Engineer: The target is DNA polymerase III subunit delta from Flavobacteriales: MSPVESLIKDIKNKNYKPIYFLAGDEPFFIDQVTDLLEESILPEEEKGFNQTIVYGQDVEIGQLIGMARQYPMGAEKAVVIVKEAQHLSRTIDQLEMYVNQVQESTVLIINYKGNSLDKRKKIYKVLNEKGYYHEFKKIYESEIPVWIEQKVAASQFKIEPKAKFLLTDYVGADLSRLNNELEKLFRLIISKKTSELVKITMFLS

The starting nanobody is: EVQLVESGGGVVQPGGSLRLSCVASRIRGPPLLMAWYRQTPGNQRDWLATINIGGQTLYADSVKGRFTVSRDNAKNTVYLQMNSLRPEDTALYYCRDYLLDYWGQGTLVTVSS

Modelled complex:
Amino acid sequence: MSPVESLIKDIKNKNYKPIYFLAGDEPFFIDQVTDLLEESILPEEEKGFNQTIVYGQDVEIGQLIGMARQYPMGAEKAVVIVKEAQHLSRTIDQLEMYVNQVQESTVLIINYKGNSLDKRKKIYKVLNEKGYYHEFKKIYESEIPVWIEQKVAASQFKIEPKAKFLLTDYVGADLSRLNNELEKLFRLIISKKTSELVKITMFLS
Amino acid sequence: EVQLVESGGGVVQPGGSLRLSCVASRIRGPPLLMAWYRQTPGNQRDWLATINIGGQTLYADSVKGRFTVSRDNAKNTVYLQMNSLRPEDTALYYCRDYLLDYWGQGTLVTVSS
Repeated sequence: MSPVESLIKDIKNKNYKPIYFLAGDEPFFIDQVTDLLEESILPEEEKGFNQTIVYGQDVEIGQLIGMARQYPMGAEKAVVIVKEAQHLSRTIDQLEMYVNQVQESTVLIINYKGNSLDKRKKIYKVLNEKGYYHEFKKIYESEIPVWIEQKVAASQFKIEPKAKFLLTDYVGADLSRLNNELEKLFRLIISKKTSELVKITMFLS
Repeated sequence: EVQLVESGGGVVQPGGSLRLSCVASRIRGPPLLMAWYRQTPGNQRDWLATINIGGQTLYADSVKGRFTVSRDNAKNTVYLQMNSLRPEDTALYYCRDYLLDYWGQGTLVTVSS
């Protein structure tokens, strides 16, 4: 089971960690995990008072820690999502004080896109020891056809080898575009009850 | 640093009404989550109401139906409309930016008996 699949399984079983530090150069997986957490942790009626989404360029690290320490209102959990947290890279080490004394009623989700934390620094070591650090790297181009086949099979469809490779050639290693094109195909197949669209789809740009 | 200033407190007869204002300054955009509290001597601050940026509200049972919180995002202002006031509503009223944990200095409401 891949690290992404294992993490998703834990989230679907409602086994939440207090911190999800999501780093690396594959934003598709970072966004996939973040979207799942956003959908899973709070029912929609609780999000207005208990879910906060901020961008790293709009918040200082001390303010972020303060937000994470607040109790939820009329709910068991609060969720704080920091998008584009790579913009906090110069002060991210200060998060260590929070990691050592978390607010257990808060799930803090950090999207640290691009590079990863320096593994020699204490912030990385503390996050990693506690199981809060997750790094997502781009997969090799040769792995894209396998990824497509797995995605299609998980949606209970089939894809011909030729279509799989043509889709790879057309879109390349852009997992977000690949996922969007496949989802459009699945919806079209369902609405029109025709398996031939998967076999004959040479997706046009 | 966010600065909150309450106003609109005063003396009012039982059954009367009063509208409090909380103006936020030194803030980037409208406050995300604002709350009203009150405090009587010798007691901790009691939560009364909360309003989010979209205008959704929550109320403590003690004030539900009598108090209404609203906001004007263009003015970075949150209001507390207090109706059917009772002597036990006499308190110092505070607004709070809940997420950043900033408090105003408070405005006094006295309901004479």

How does it sit?

Analyst: Every structure and outcome here is predicted, not measured. Numbering runs sequentially along each chain, without an antibody scheme.

The binder's Leu33, Thr50, Asn52, Gln56 and Leu58 gather around target Phe49, with Asn52 hydrogen-bonding to the backbone of neighbouring Gly48. Binder Trp47, Thr50 and Tyr98 meet target Met73. In CDR3, Arg96 and Tyr98 engage target Gln70, Leu99 lies against target Thr52, and Leu100 reaches the target's helical Gln63 and Met67.

Engineer: What does G29Y+Q56Y do, in CDR1 and CDR2?

Analyst: It ranks lower. Binder Gly29 has no stable contact, while Gln56 rests on target Phe49. With two tyrosines no reliable pose emerges, so contacts cannot explain the loss.

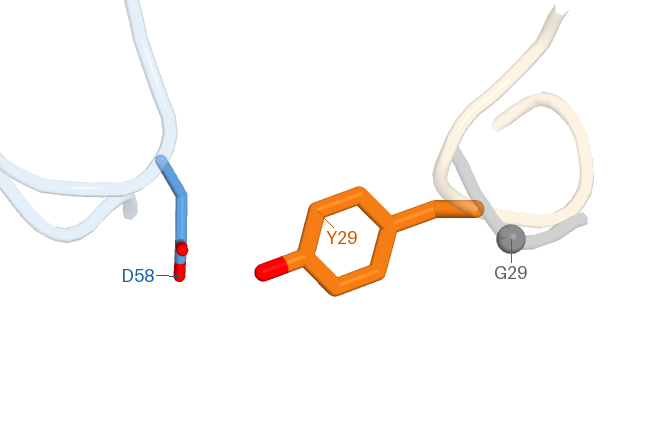
G29Y is overlaid on the earlier pose near target Asp58, with the old residue gray, the new orange and the target blue. These views use one predicted model apiece and draw its polar contacts as dashes; some don't hold up in repeat predictions, and the text doesn't count them.

Engineer: And I53V+L58Y, both in CDR2?

Analyst: That comes out far behind. It trims binder Ile53, which lacks a steady partner, and puts a larger ring where Leu58 meets target Phe49. The variant's placement is uncertain.

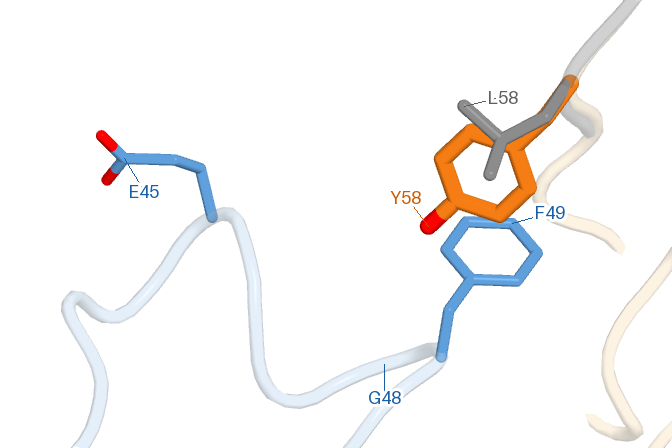
L58Y is overlaid on the earlier pose beside target Glu45, Gly48 and Phe49.

Engineer: What about R96S+Y98T in CDR3?

Analyst: It is expected to be a much weaker binder, with no dependable pose. Binder Arg96 hydrogen-bonds to target Gln70, while Tyr98 covers target Gln70 and Met73 and bonds to the Tyr71 backbone. Serine and threonine probably cannot reach as far.

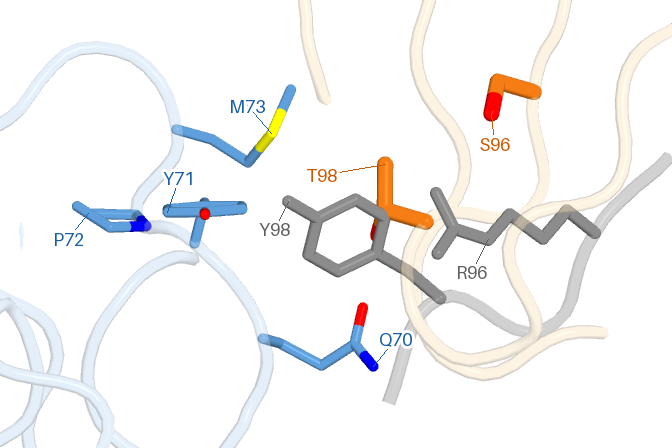
R96S+Y98T appears with target Gln70, Tyr71 and Met73.

Engineer: How does L58V+L100Y fare?

Analyst: It ranks far lower and cannot be placed reliably. Valine may fall short of target Phe49, or tyrosine may fit poorly where Leu100 meets target Gln63 and Met67.

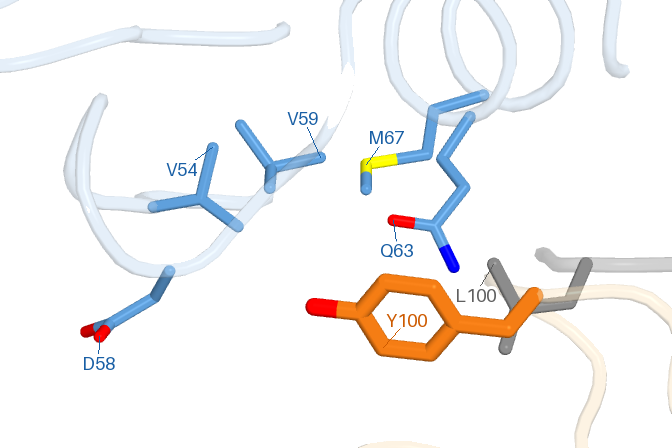
L100Y is shown near target Val59, Gln63 and Met67.

Engineer: Suppose the step is L33F+L99K, in CDR1 and CDR3?

Analyst: By the score it is far inferior, and its pose is unresolved. These leucines touch target Phe49 and Thr52 respectively. Extra bulk at the first or a partly buried charge at the second could be responsible.

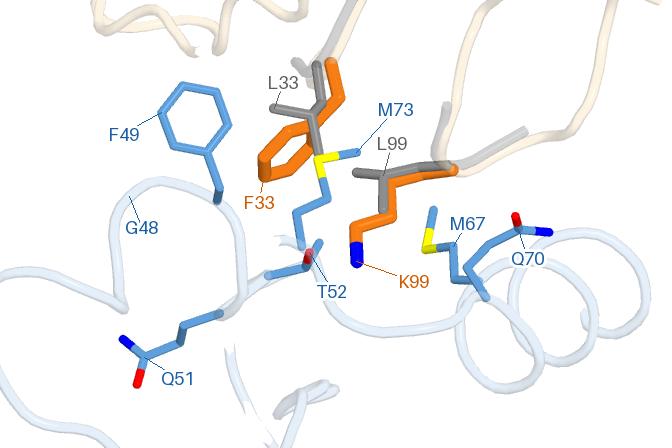
L33F+L99K is drawn with target Phe49, Thr52 and Met67.

Engineer: And Q56V+Y98L?

Analyst: It falls far behind, without a trustworthy pose. Valine shortens a side chain touching target Phe49, and leucine lacks the ring and hydroxyl that Tyr98 presents to the target's Gln70 to Met73 loop.

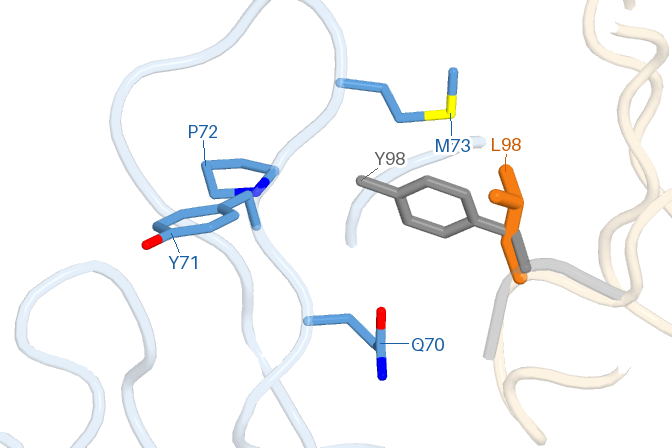
Y98L is overlaid on the earlier pose by target Gln70, Tyr71 and Met73.

Engineer: What comes of G29Y+T57V?

Analyst: This ranks higher and becomes the baseline. Unlike glycine, binder Tyr29 grazes target Asp58 and Met67. Val57 in CDR2 brushes target Phe49, as threonine does. Added aromatic surface or a less polar position 57 may help, but neither change is isolated.

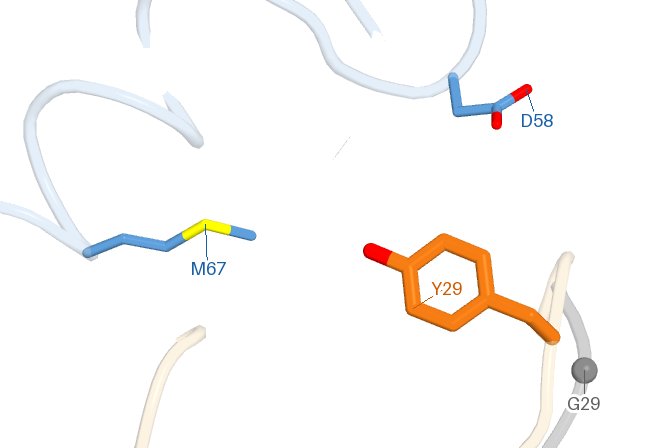
G29Y appears beside target Asp58 and Met67.

Engineer: From that baseline, what about R28K+L58Y?

Analyst: It ranks far lower. Arg28 in CDR1 forms a salt bridge with target Glu60, and binder Leu58 contacts target Phe49. Lysine keeps the charge with less reach, but without a reliable pose the cause stays open.

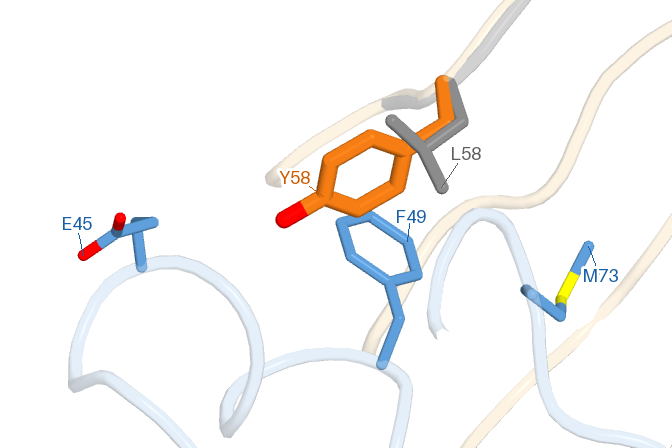
L58Y is overlaid on the earlier pose near target Glu45, Phe49 and Met73.

Engineer: And G54N+L99I, in CDR2 and CDR3?

Analyst: That is inferior by the score. Binder position 54 finds no steady partner either way, while position 99 moves from target Thr52 to Met67. Binder Arg28 also gains contact with target Asp58, so the contacts offer no clear explanation.

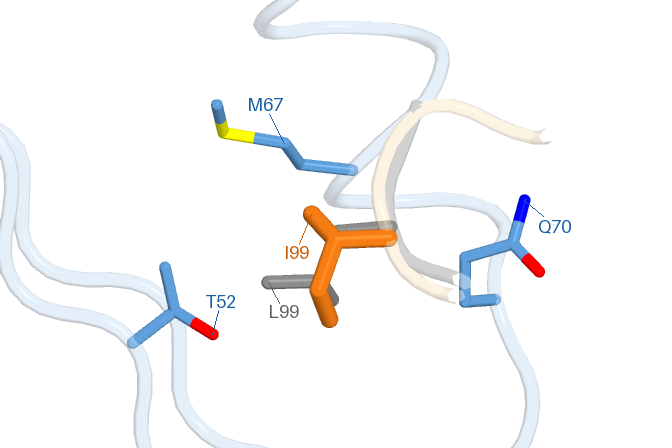
L99I is shown with target Thr52, Met67 and Gln70.

Engineer: What is the effect of L33E+N52F?

Analyst: It ranks far below the baseline, and its placement is unclear. Binder Leu33 and Asn52 both rest against target Phe49. Glutamate would put charge beside that nonpolar ring, and phenylalanine's side chain cannot replace asparagine's hydrogen bond to the target Gly48 backbone. Either could account for the drop.

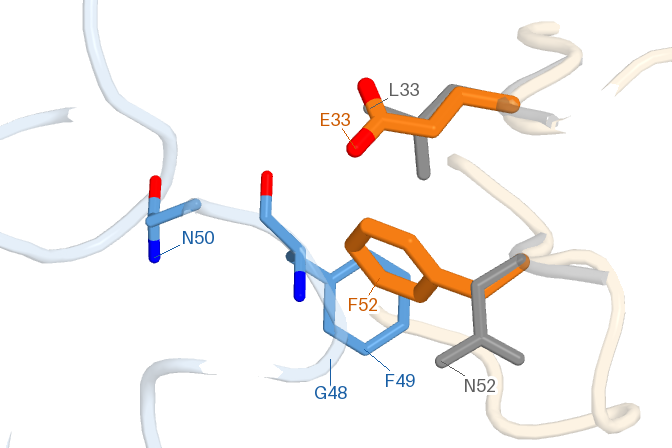
L33E+N52F is overlaid on the earlier pose beside target Gly48, Phe49 and Asn50.

Engineer: How about Y29A+D101Y?

Analyst: It comes out behind. In CDR3, Asp101 only skims target Gln70, whereas Tyr101 packs and hydrogen-bonds with both Gln70 and Gly66. Alanine, however, loses Tyr29's light touch on target Asp58 and Met67. New contacts need not improve the whole design.

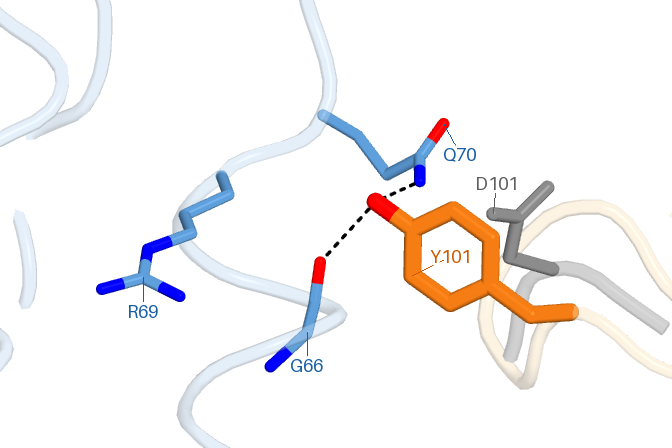
D101Y appears with target Gly66, Arg69 and Gln70.

Engineer: What happens with N52L+Y98F?

Analyst: A much weaker binder is expected, with no settled pose. Both changes remove groups that hydrogen-bond to the target backbone, at Gly48 and Tyr71 respectively. Either loss could matter.

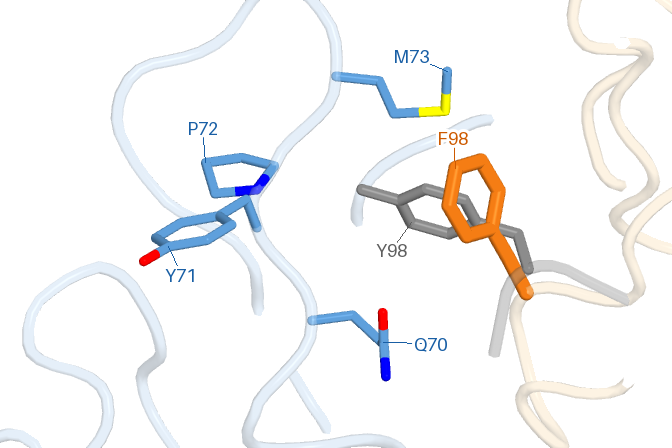
Y98F is overlaid on the earlier pose near target Gln70, Tyr71 and Met73.

Engineer: And T50S+I51L in CDR2?

Analyst: It ranks lower, though the contacts do not show why. Binder Ser50 still meets target Phe49 and Met73, and Leu51 brushes Phe49 as isoleucine does. Losing two beta-branched residues might loosen the local structure.

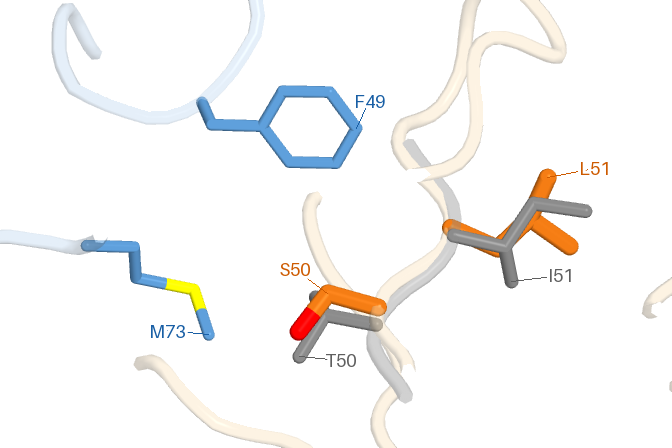
T50S+I51L is drawn beside target Phe49 and Met73.

Engineer: Where does L32F+L99I land?

Analyst: Behind the baseline in the prediction. In CDR1, Phe32 turns a glancing contact with target Thr52 into packing against Gln51 and Thr52. Binder Ile99 again trades target Thr52 for Met67, a swap that may not suit this pose.

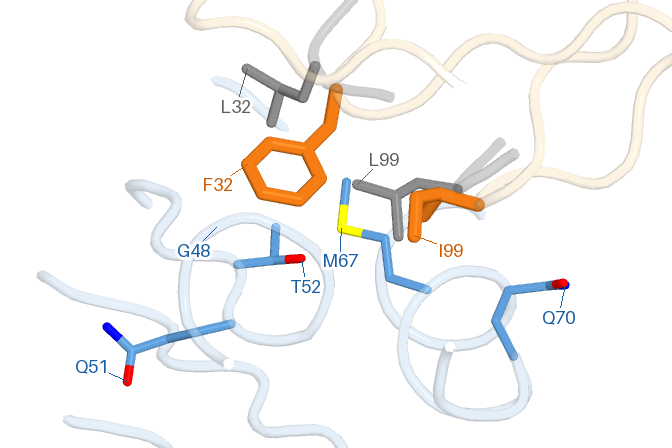
L32F+L99I appears with target Gln51, Thr52 and Met67.

Engineer: What about L33I+I51R?

Analyst: It is far inferior by the score, with an uncertain pose. Binder Leu33 presses on target Phe49 and Ile51 skims it. Altered branching or a long, charged side chain could disturb the fit around that ring.

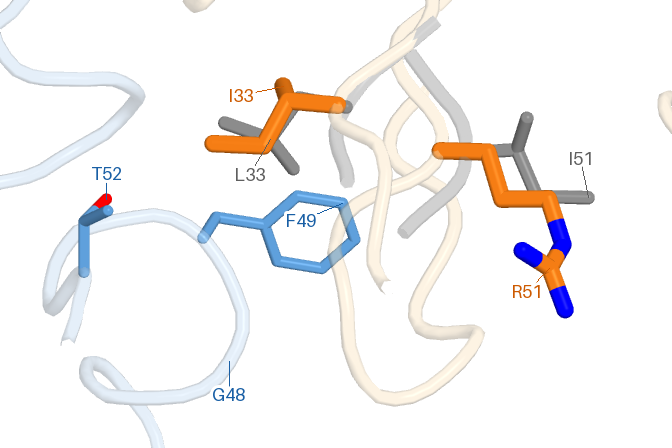
L33I+I51R is overlaid on the earlier pose near target Gly48, Phe49 and Thr52.

Engineer: And Q56E+Y98W?

Analyst: That ranks far lower and yields no reliable placement. Glutamate brings charge to a position touching target Phe49, and tryptophan may be too large for tyrosine's place against target Gln70 and Met73.

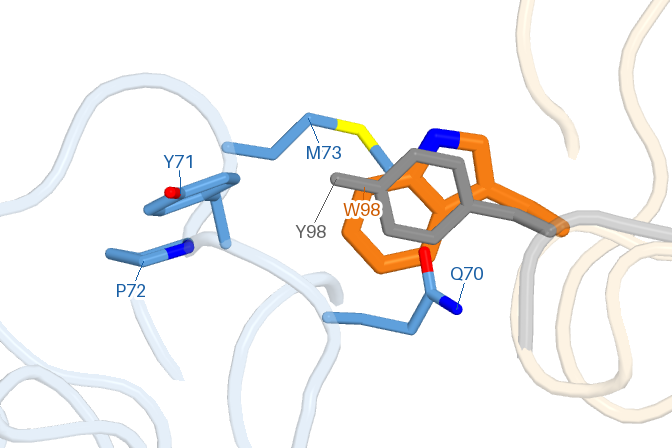
Y98W is shown with target Gln70, Tyr71 and Met73.

Engineer: How does G54N+Q56Y fare?

Analyst: It comes out ahead and is carried forward. Binder Asn54 hydrogen-bonds to the backbone of target Ile53, in a strand, where glycine has no steady contact. Position 56 moves from target Phe49 to Gly48, whose lack of a side chain can let a ring lie close.

The pose shifts too. Binder Tyr29 settles against target Val59 and Glu60, and binder Pro30 gains a backbone hydrogen bond to target Gln63. The bonds from Arg96 and Tyr98 to target Gln70 and Tyr71 disappear, as does Thr50's contact with target Met73. Each change appears earlier in a losing pair, so context seems important.

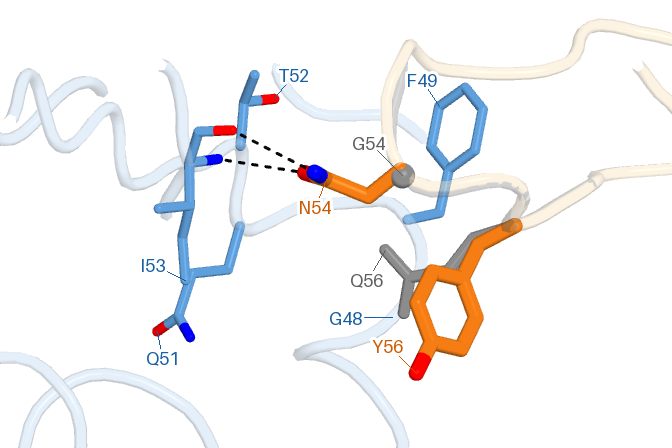
G54N+Q56Y is shown near target Gly48, Phe49 and Ile53, with the old binder overlaid on the new pose.

Engineer: From there, what does L58Y+L99I do?

Analyst: It ranks far higher and becomes the baseline. Binder Tyr58 keeps leucine's contacts with target Phe49 and Met73 and adds Gly74. Ile99 meets target Gly66, Met67 and Gln70, as Leu99 does in this pose. Binder Thr50 regains target Met73, while Pro30 loses its bond. Both changes belong to earlier losing pairs, so the shifted pose may accommodate them better, though their contributions cannot be separated.

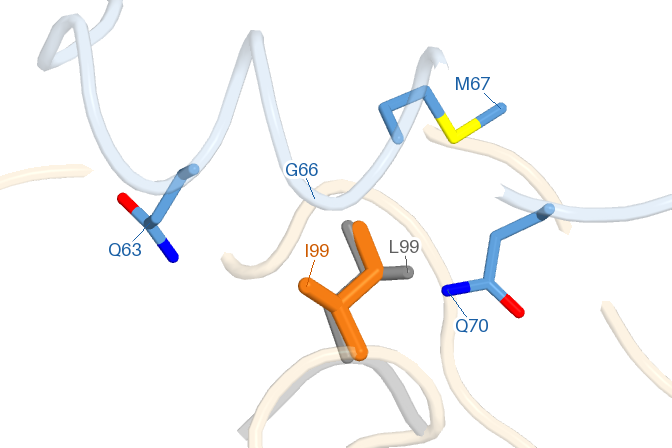
L99I appears with target Gly66, Met67 and Gln70.

Engineer: Which design is best overall?

Analyst: The one carrying G29Y+G54N+Q56Y+T57V+L58Y+L99I, which ranks far above the start and has a confident predicted interface: EVQLVESGGGVVQPGGSLRLSCVASRIRYPPLLMAWYRQTPGNQRDWLATININGYVYYADSVKGRFTVSRDNAKNTVYLQMNSLRPEDTALYYCRDYILDYWGQGTLVTVSS

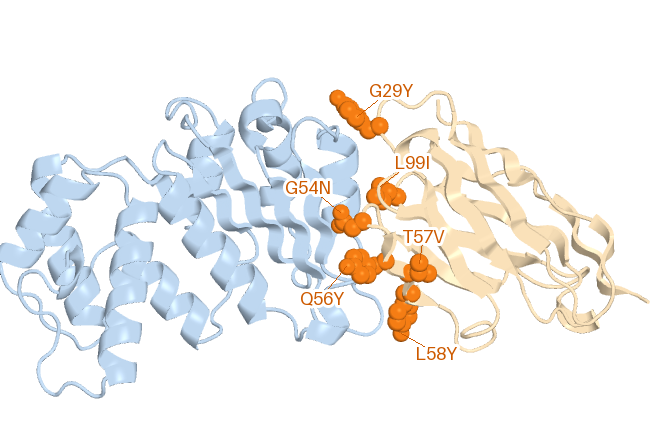
The final complex shows the target in pale blue and the binder in pale orange, with changed side chains as orange spheres.

Engineer: So what does this target want from a binder?

Analyst: The predictions favor surrounding target Phe49 with uncharged side chains: binder Leu33, Thr50, Asn52, Tyr56 and Tyr58. Small amides at binder positions 52 and 54 supply hydrogen bonds to the target backbone. Binder Tyr98 covers target Gln70 and Met73, aliphatic Leu32 and Ile99 meet the target helix around Met67, and Tyr29 lies along the target's Gln57 to Glu60 loop.

They disfavor replacing binder Leu33, Asn52 or Tyr98, even conservatively, and adding charge near target Phe49, though all that evidence comes from paired changes. Tyrosine at 58 and isoleucine at 99 are favored here only together, in the pose that accompanies Asn54 and Tyr56.